Interviewer: The target is a sel1 repeat family protein from Campylobacter concisus: MKKSILFLAFAVLSLSANWDENMQNCINKSDAKACESFTKKLSSECENKDKTSCFLYADMLGRGLGVEKDMVRSYEIFKSLCENGSSEACYELATNICKETA

The starting antibody Fv, with heavy (HC) and light (LC) chains each numbered sequentially, is: VH: QVQLVQSGAEVKKPGASVKVSCKASGYFGGIRTLNWVRQAPGQGLEWMGWIFPFLGPTNYAQKVQGRVTMTADTSTSTAYMDLRSLRSDDTAVYYCARNDGVIDGKLVKAMDVWGQGTTVTVSS VL: DIVMTQTPLSLSVTPGQPASISCKSSQSLLSDNGNTFLYWYLQKPGQPPQLLIYEASNRFSGVPDRFSGSGSGTDFTLKISRVEAEDVGIYYCMQSRDNPYTFGQGTKVEIK

Predicted starting complex, target first:
């Protein structure tokens, strides 16, 4: 098998791994149980310091998507991400996340 | 409130490509998706696909599969739709439209914020 | 593809009178979780579309209460209880149950 064919096949498999069935069903099908499973995965990945998963988990918490809504916890995660260099999280604190005091 | 501001009108010849940009004035991240919808002159609306900007996955309408690429740069809050191998029947106004994902606690697949539209004319 | 059929394609309405637009889908838009992936948009002259109704019957934020959506399964209706001048434009139903998302042909509402 040529290296280019192998790299293309690997890239396709990597995209499939990043866009798992629960995420697809949550976003694409509005499936509440899939959103719960996806959010559990995000929470676990956030505990392992994955910044992308922490951002998405905080978004899910703030909106009550796949998890009981918790605006305080959402704010805390976005604040930590912002302090650690996430410009997207800093923007979220300024514009979209709760105006409530934490 | 989020606003979507699109790039200016384009005039192209058949066989060329066009890349339309869509810049959010505010928040663009999270689980939100961005749709691309086009409207040929005097015609209805035709969905072209969506992108999940934060992670990059896309879903394209079969009719444009293979000719379209949707991308996003969350650090600049800008999305792009690249349509290749243009034909005269690609002449349309192209809209970007956000799905916030949740309205009043309910999961949705709506288009709640729309860009102003970008006219693309494909002619000999 | 799910085909969306709107009737009528054109309405001319006296101000203050009701209007009703039918939208029929070729397949049920109801999911097992109770979602109905049917949405209504208004495209005013020279403007992009704007969301009016989500999930068949819920008014989007800022939409006047003279607009109401109803229906289930394959048969849906948008009603305007009293048409005003600002309601002029083209109304589209859309399904997002299946890819591709598809729109009805549009219903042009005019004031006579």
């Amino acid at each position: 098998m040529k290296k280019s064919i192998l790299f293309l096949a690997f890239a396709v498999l990597s995209l499939s791994a990043n866009w798992d069935e629960n995420m697809q069903n949550c976003i694409n099908k509005s499936d509440a149980k899939a959103c719960e499973s996806f959010t559990k995965k995000l929470s676990s990945e956030c505990e392992n310091k994955d910044k992308t998963s922490c951002f998405l988990y905080a978004d899910m918490l703030g909106r009550g998507l796949g998890v009981e809504k918790d605006m305080v916890r959402s704010y805390e995660i976005f604040k930590s991400l912002c302090e650690n260099g996430s410009s997207e999280a800093c923007y979220e604190l300024a514009t979209n996340i709760c105006k409530e005091t934490a | 409130q989020v606003q979507l501001v699109q790039s200016g009108a384009e005039v192209k010849k058949p066989g060329a490509s066009v890349k339309v940009s869509c810049k959010a004035s505010g928040y663009f991240g999270g689980i939100r998706t961005l749709n691309w919808v086009r409207q040929a002159p005097g015609q209805g609306l035709e969905w072209m696909g969506w992108i999940f900007p934060f992670l990059g996955p896309t879903n394209y309408a079969q009719k444009v599969q293979g000719r379209v690429t949707m991308t996003a740069d969350t650090s600049t809050s800008t999305a792009y739709m690249d349509l290749r191998s243009l034909r005269s029947d690609d002449t349309a106004v192209y809209y970007c439209a956000r799905n916030d994902g949740v309205i009043d606690g309910k999961l949705v697949k709506a288009m709640d914020v729309w860009g102003q539209g970008t006219t693309v004319t494909v002619s000999s | 593809d799910i085909v969306m059929t709107q009737t009528p394609l054109s309405l001319s309405v006296t101000p203050g009178q009701p209007a009703s637009i039918s939208c029929k889908s070729s397949q049920s838009l109801l999911s097992d979780n109770g979602n109905t992936f049917l949405y209504w948009y208004l495209q005013k002259p020279g403007q992009p579309p704007q969301l009016l109704i989500y999930e068949a019957s819920n008014r989007f934020s800022g939409v006047p209460d003279r607009f109401s959506g109803s229906g289930s399964g394959t048969d849906f209706t948008l009603k305007i209880s009293r048409v005003e001048a600002e309601d002029v434009g083209i109304y589209y139903c859309m399904q997002s149950r299946d890819n591709p998302y598809t729109f009805g042909q549009g219903t042009k509402v005019e004031i006579k």

Designer: Every structure here is predicted, and every outcome reflects a model's score for the interface, with nothing measured.

Interviewer: What happens with HC G30K/D100Y? G30 grazes target F55, L56 and D59, while D100 makes a salt bridge and backbone hydrogen bond with target R63.

Designer: The variant is far inferior by the score and has no reliable pose. Losing the salt bridge or crowding the glycine's space could explain it.

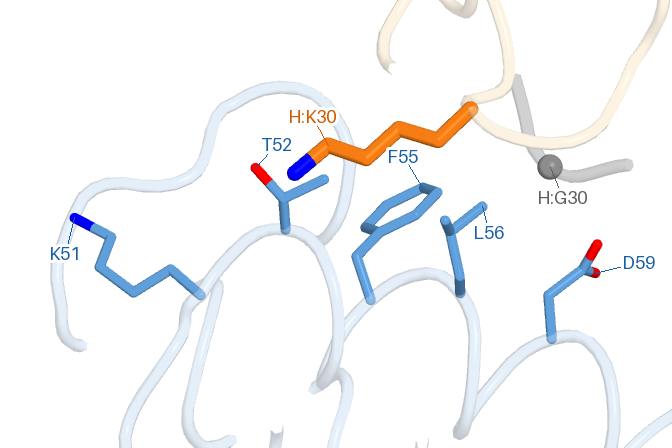
HC G30K near target F55, L56 and D59, with the old side chain gray, the new one orange and target residues blue. Each close-up shows one of several predicted models, with close polar atoms joined by dashes; the description keeps to bonds found in a majority of the models.

Interviewer: And HC P57L/D100R/L107I? Besides D100's salt bridge, P57 rests on target W19, and L107 on target S30 and L65.

Designer: Far inferior to the reference, our best design so far. Placement is uncertain, but arginine would plausibly repel target R63.

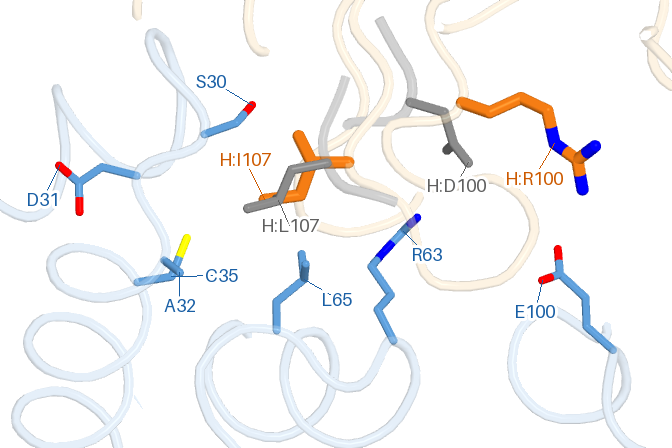
HC L107I/D100R with target S30, R63 and L65.

Interviewer: How about HC L107T with LC F37I? Both original residues lie against target S30, and L107 also meets L65.

Designer: The score rates that inferior. HC T107 only skims those partners, LC I37 has no consistent contact, and HC L55 loses target M23. The smaller side chains probably fall short.

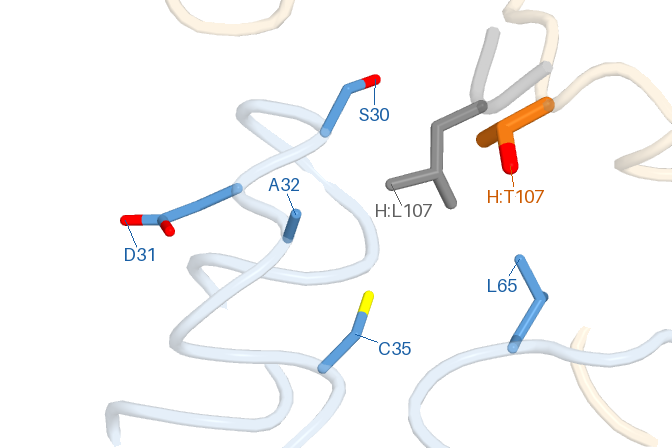
HC L107T with target S30 and L65.

Interviewer: HC I31E/P57F changes the proline on target W19 and an isoleucine nestled among target I27, M60, R63 and L65, its backbone bonded to D59.

Designer: It is inferior by a wide margin, with no dependable pose. Burying glutamate in that largely hydrophobic patch is a likely cost.

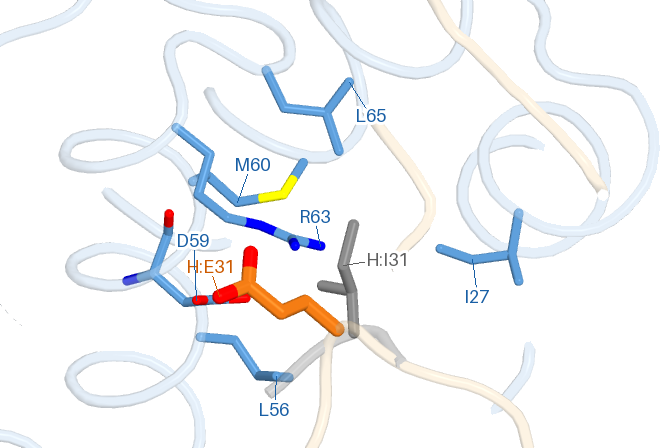
HC I31E overlaid on the reference pose, among target I27, M60, R63 and L65.

Interviewer: What of HC G30D/F52T/V102I? G30 sits close to target D59, F52 covers target W19 and M23, and V102 touches target L65.

Designer: Far inferior, and the model cannot settle on a placement. Aspartate might repel target D59, though no mutation is isolated.

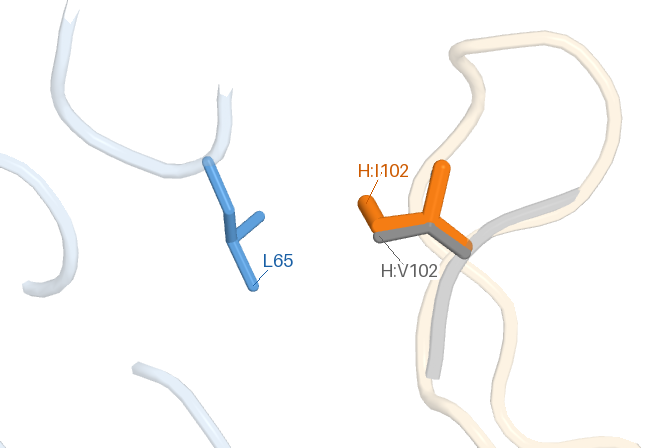
HC V102I overlaid on the reference pose, beside target L65.

Interviewer: In HC G29F/T33S/L107V, G29 has no regular partner, T33 brushes target I27, and L107 leans on target S30 and L65.

Designer: By the score, this is greatly inferior. The pose is unresolved; replacing glycine may distort CDR-H1, and valine may lack leucine's reach.

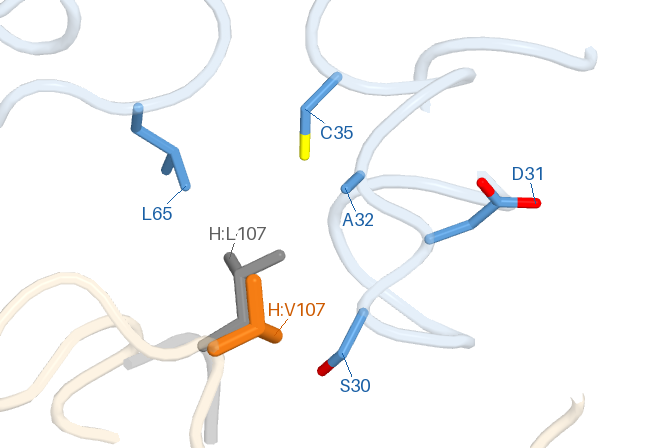
HC L107V overlaid on the reference pose, near target S30 and L65.

Interviewer: HC G30N/F54K alters the glycine near target D59 and a ring lying on target T52, F55 and L56. The result?

Designer: Far inferior, without a trustworthy pose. Lysine probably replaces that hydrophobic packing poorly, though G30N could contribute too.

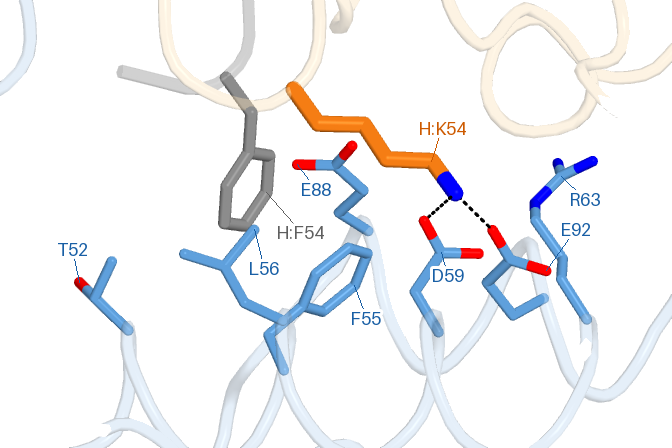
HC F54K with target T52, F55 and L56.

Interviewer: And HC G26I/G30V? G26 just reaches target Y91, and G30 skims target F55, L56 and D59.

Designer: Also far inferior, with no clear placement. Four different replacements of HC G30 accompany large losses, suggesting it needs glycine's size or flexibility, although none comes alone.

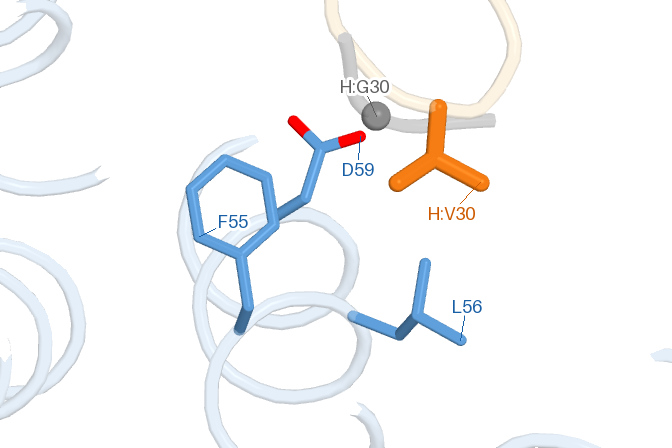
HC G30V with target F55, L56 and D59.

Interviewer: HC F52M/D100V/L107R changes the residues meeting target W19 and M23, R63, and S30 and L65, respectively. How does it fare?

Designer: The score puts it far below the reference, and the pose is uncertain. As with tyrosine and arginine at HC 100, the salt bridge cannot form, which may be their shared problem.

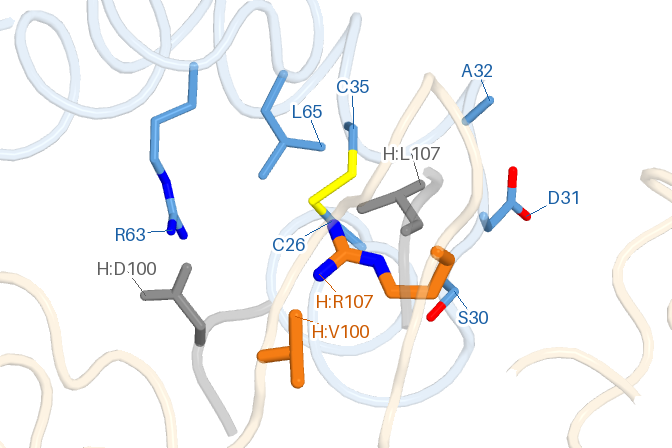
HC L107R/D100V overlaid on the reference pose, with target S30, R63 and L65.

Interviewer: What about HC P57I/K109T? P57 touches target W19, while K109 lies along target N28 and hydrogen-bonds to its backbone.

Designer: They are about level, so the reference stays. HC I57 meets target M23, and HC T109 touches N28 without the bond. HC W50 and F52 lose target W19, and HC L55 loses M23. New contacts perhaps compensate: LC N33 with target D31, and LC F37 and R97 with target K29.

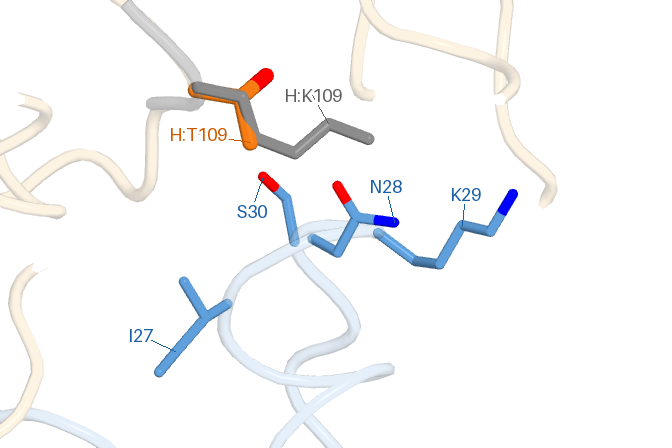
HC K109T with target N28 and K29.

Interviewer: Take HC G29E/L55E with LC F37H. G29 has no stable contact, L55 sits on target M23 and L56, and F37 on target S30.

Designer: Far inferior by the score. No convincing pose emerges, but a charge between methionine and leucine is probably unfavorable.

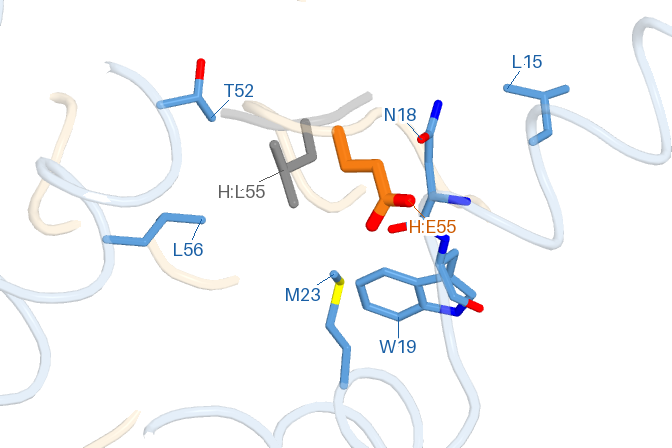
HC L55E overlaid on the reference pose, near target M23 and L56.

Interviewer: And HC G26N/K109R, at the light contact with target Y91 and the bond to target N28?

Designer: Inferior, with an uncertain pose. Arginine keeps the charge, and the contacts offer no explanation.

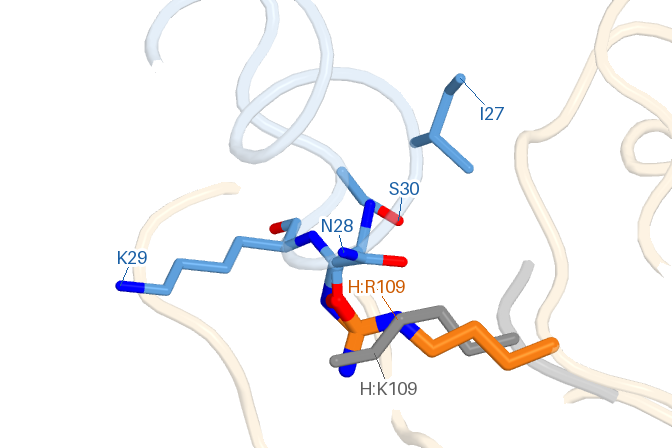
HC K109R with target I27, N28 and K29.

Interviewer: HC W50L/F52H/V102I involves W50 on target W19 and N28, F52 on target W19 and M23, and V102 on target L65.

Designer: That scores as inferior too. Less hydrophobic cover for target W19 might matter, but there is no reliable pose to check.

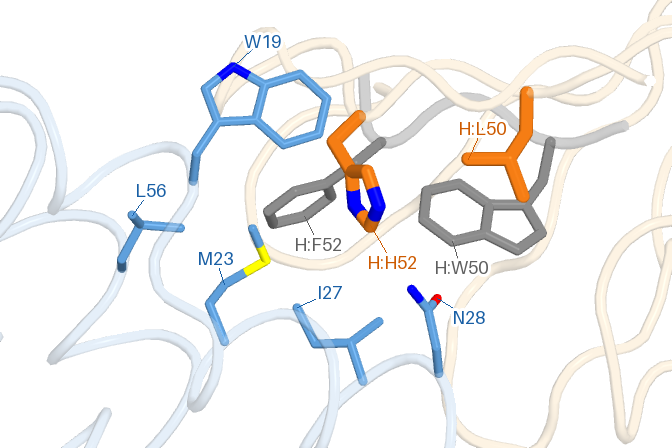
HC F52H/W50L with target W19, M23 and N28.

Interviewer: What about HC F28T/G101L with LC S31D? Only G101 has a regular contact, a faint one with target R63.

Designer: This is superior by the score and becomes the reference. HC T28 brushes target E92, LC D31 brushes target K29, and HC L101 has no lasting partner. The pose shifts: HC I31 gains target L56 and trades packing against R63 for a backbone bond, while HC R32 settles against R63. HC Y27 loses its packing with target Y91, and HC W50 with W19. Reseating CDR-H1 or pairing aspartate with lysine may help, but neither is isolated.

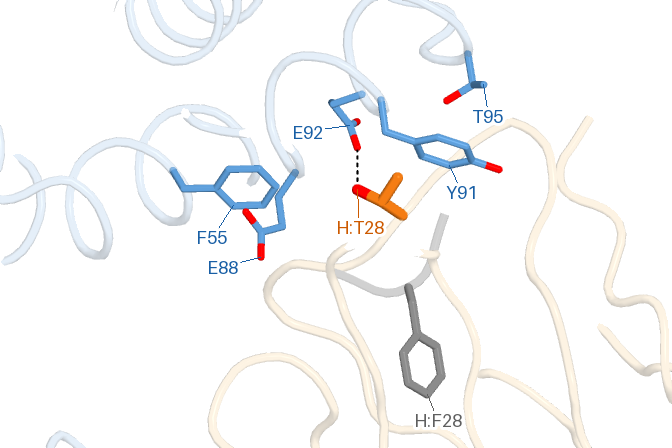
HC F28T with target Y91, E92 and T95.

Interviewer: From there, HC Y27H/K109E? Y27 now hydrogen-bonds to target D59 and rests on E92; K109 still bonds to target N28.

Designer: It is inferior to the new reference. HC H27 bonds to target E92 and touches N96, while HC E109 only grazes target I27, N28 and S30. The two lost bonds may outweigh the gains, which include HC W50 against target N28 and LC N33 bonding to target D31.

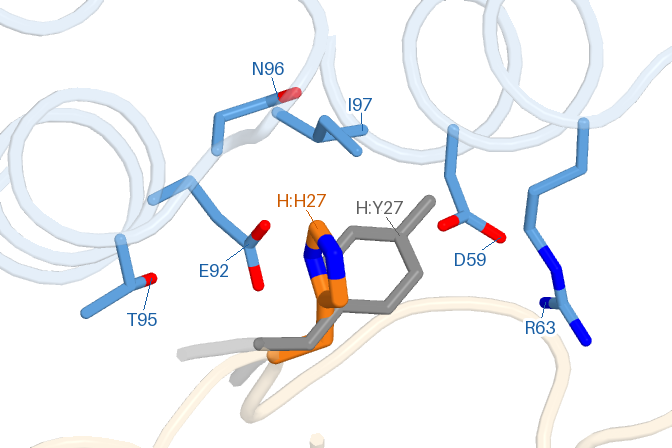
HC Y27H with target D59, E92 and N96.

Interviewer: And HC I31R/L107Q? I31 sits among target I27, F38, L56, M60 and L65, with backbone bonds to D59 and R63. L107 touches target I27 and bonds through its backbone to S30.

Designer: Vastly inferior, with no firm placement. Like glutamate earlier, arginine at HC 31 probably suits this hydrophobic pocket badly.

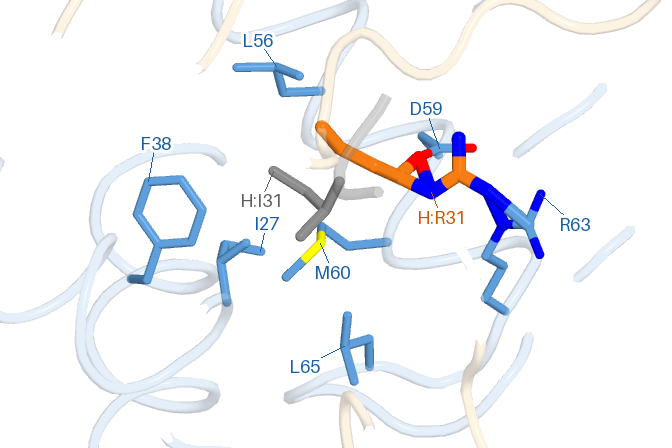
HC I31R with target I27, F38, L56, M60 and L65.

Interviewer: How does HC T33I/F52Q do? T33 skims target I27, and F52 lies against target M23 and I27.

Designer: The score finds it superior, so it becomes the reference. Both new residues press on target I27, and HC Q52 hydrogen-bonds to target N28. HC G26, Y27 and G29 gain contacts with target T95, I97 and E92, respectively, while HC R32 and V102 lose packing with target R63, and HC L107 with I27. Added hydrophobic bulk and a well-placed amide plausibly help. Earlier HC F52 replacements had different companions and a different reference, so they do not show that a ring is required.

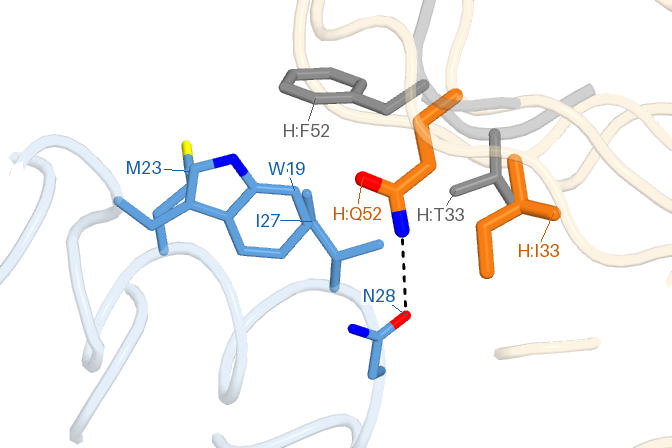
HC F52Q/T33I with target M23, I27 and N28.

Interviewer: Which design is best overall?

Designer: That one, carrying HC F28T/T33I/F52Q/G101L and LC S31D. It is far superior to the start by the score, with a confidently predicted interface: VH: QVQLVQSGAEVKKPGASVKVSCKASGYTGGIRILNWVRQAPGQGLEWMGWIQPFLGPTNYAQKVQGRVTMTADTSTSTAYMDLRSLRSDDTAVYYCARNDLVIDGKLVKAMDVWGQGTTVTVSS VL: DIVMTQTPLSLSVTPGQPASISCKSSQSLLDDNGNTFLYWYLQKPGQPPQLLIYEASNRFSGVPDRFSGSGSGTDFTLKISRVEAEDVGIYYCMQSRDNPYTFGQGTKVEIK

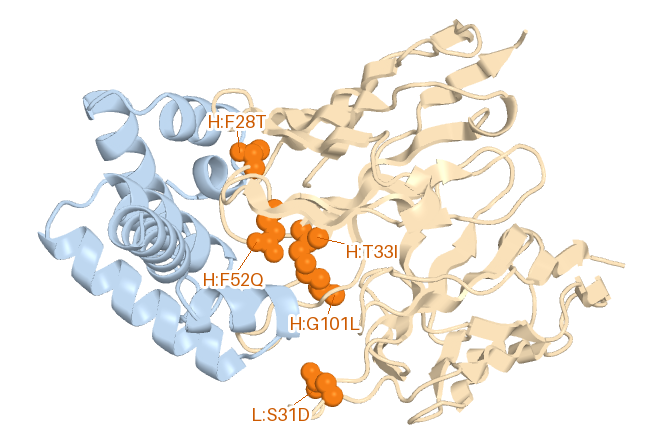
The final complex, target pale blue and binder pale orange, with side chains that differ from the start as orange spheres.

Interviewer: What does this target want from a binder?

Designer: The predictions favor hydrophobic side chains on its helices: HC I31 among target M23, I27, M60 and L65, HC I33 on I27, HC F54 on T52, F55 and L56, and HC L55 on M23. HC V102 and L107 cover target L65, HC Y27 lies on target G62, R63, N96 and I97, and LC F37 meets target K29 and S30.

Around that packing, they favor hydrogen-bonding residues: HC T28 for target E92, and HC Q52 and K109 for target N28. Keeping HC G29, G30 and D100 looks prudent, although D100's original salt bridge is not among the final contacts.

They disfavor charges at HC 31, 54 and 55, and smaller side chains at HC 107 and LC 37. Every variant combines mutations, so each positional preference remains an inference.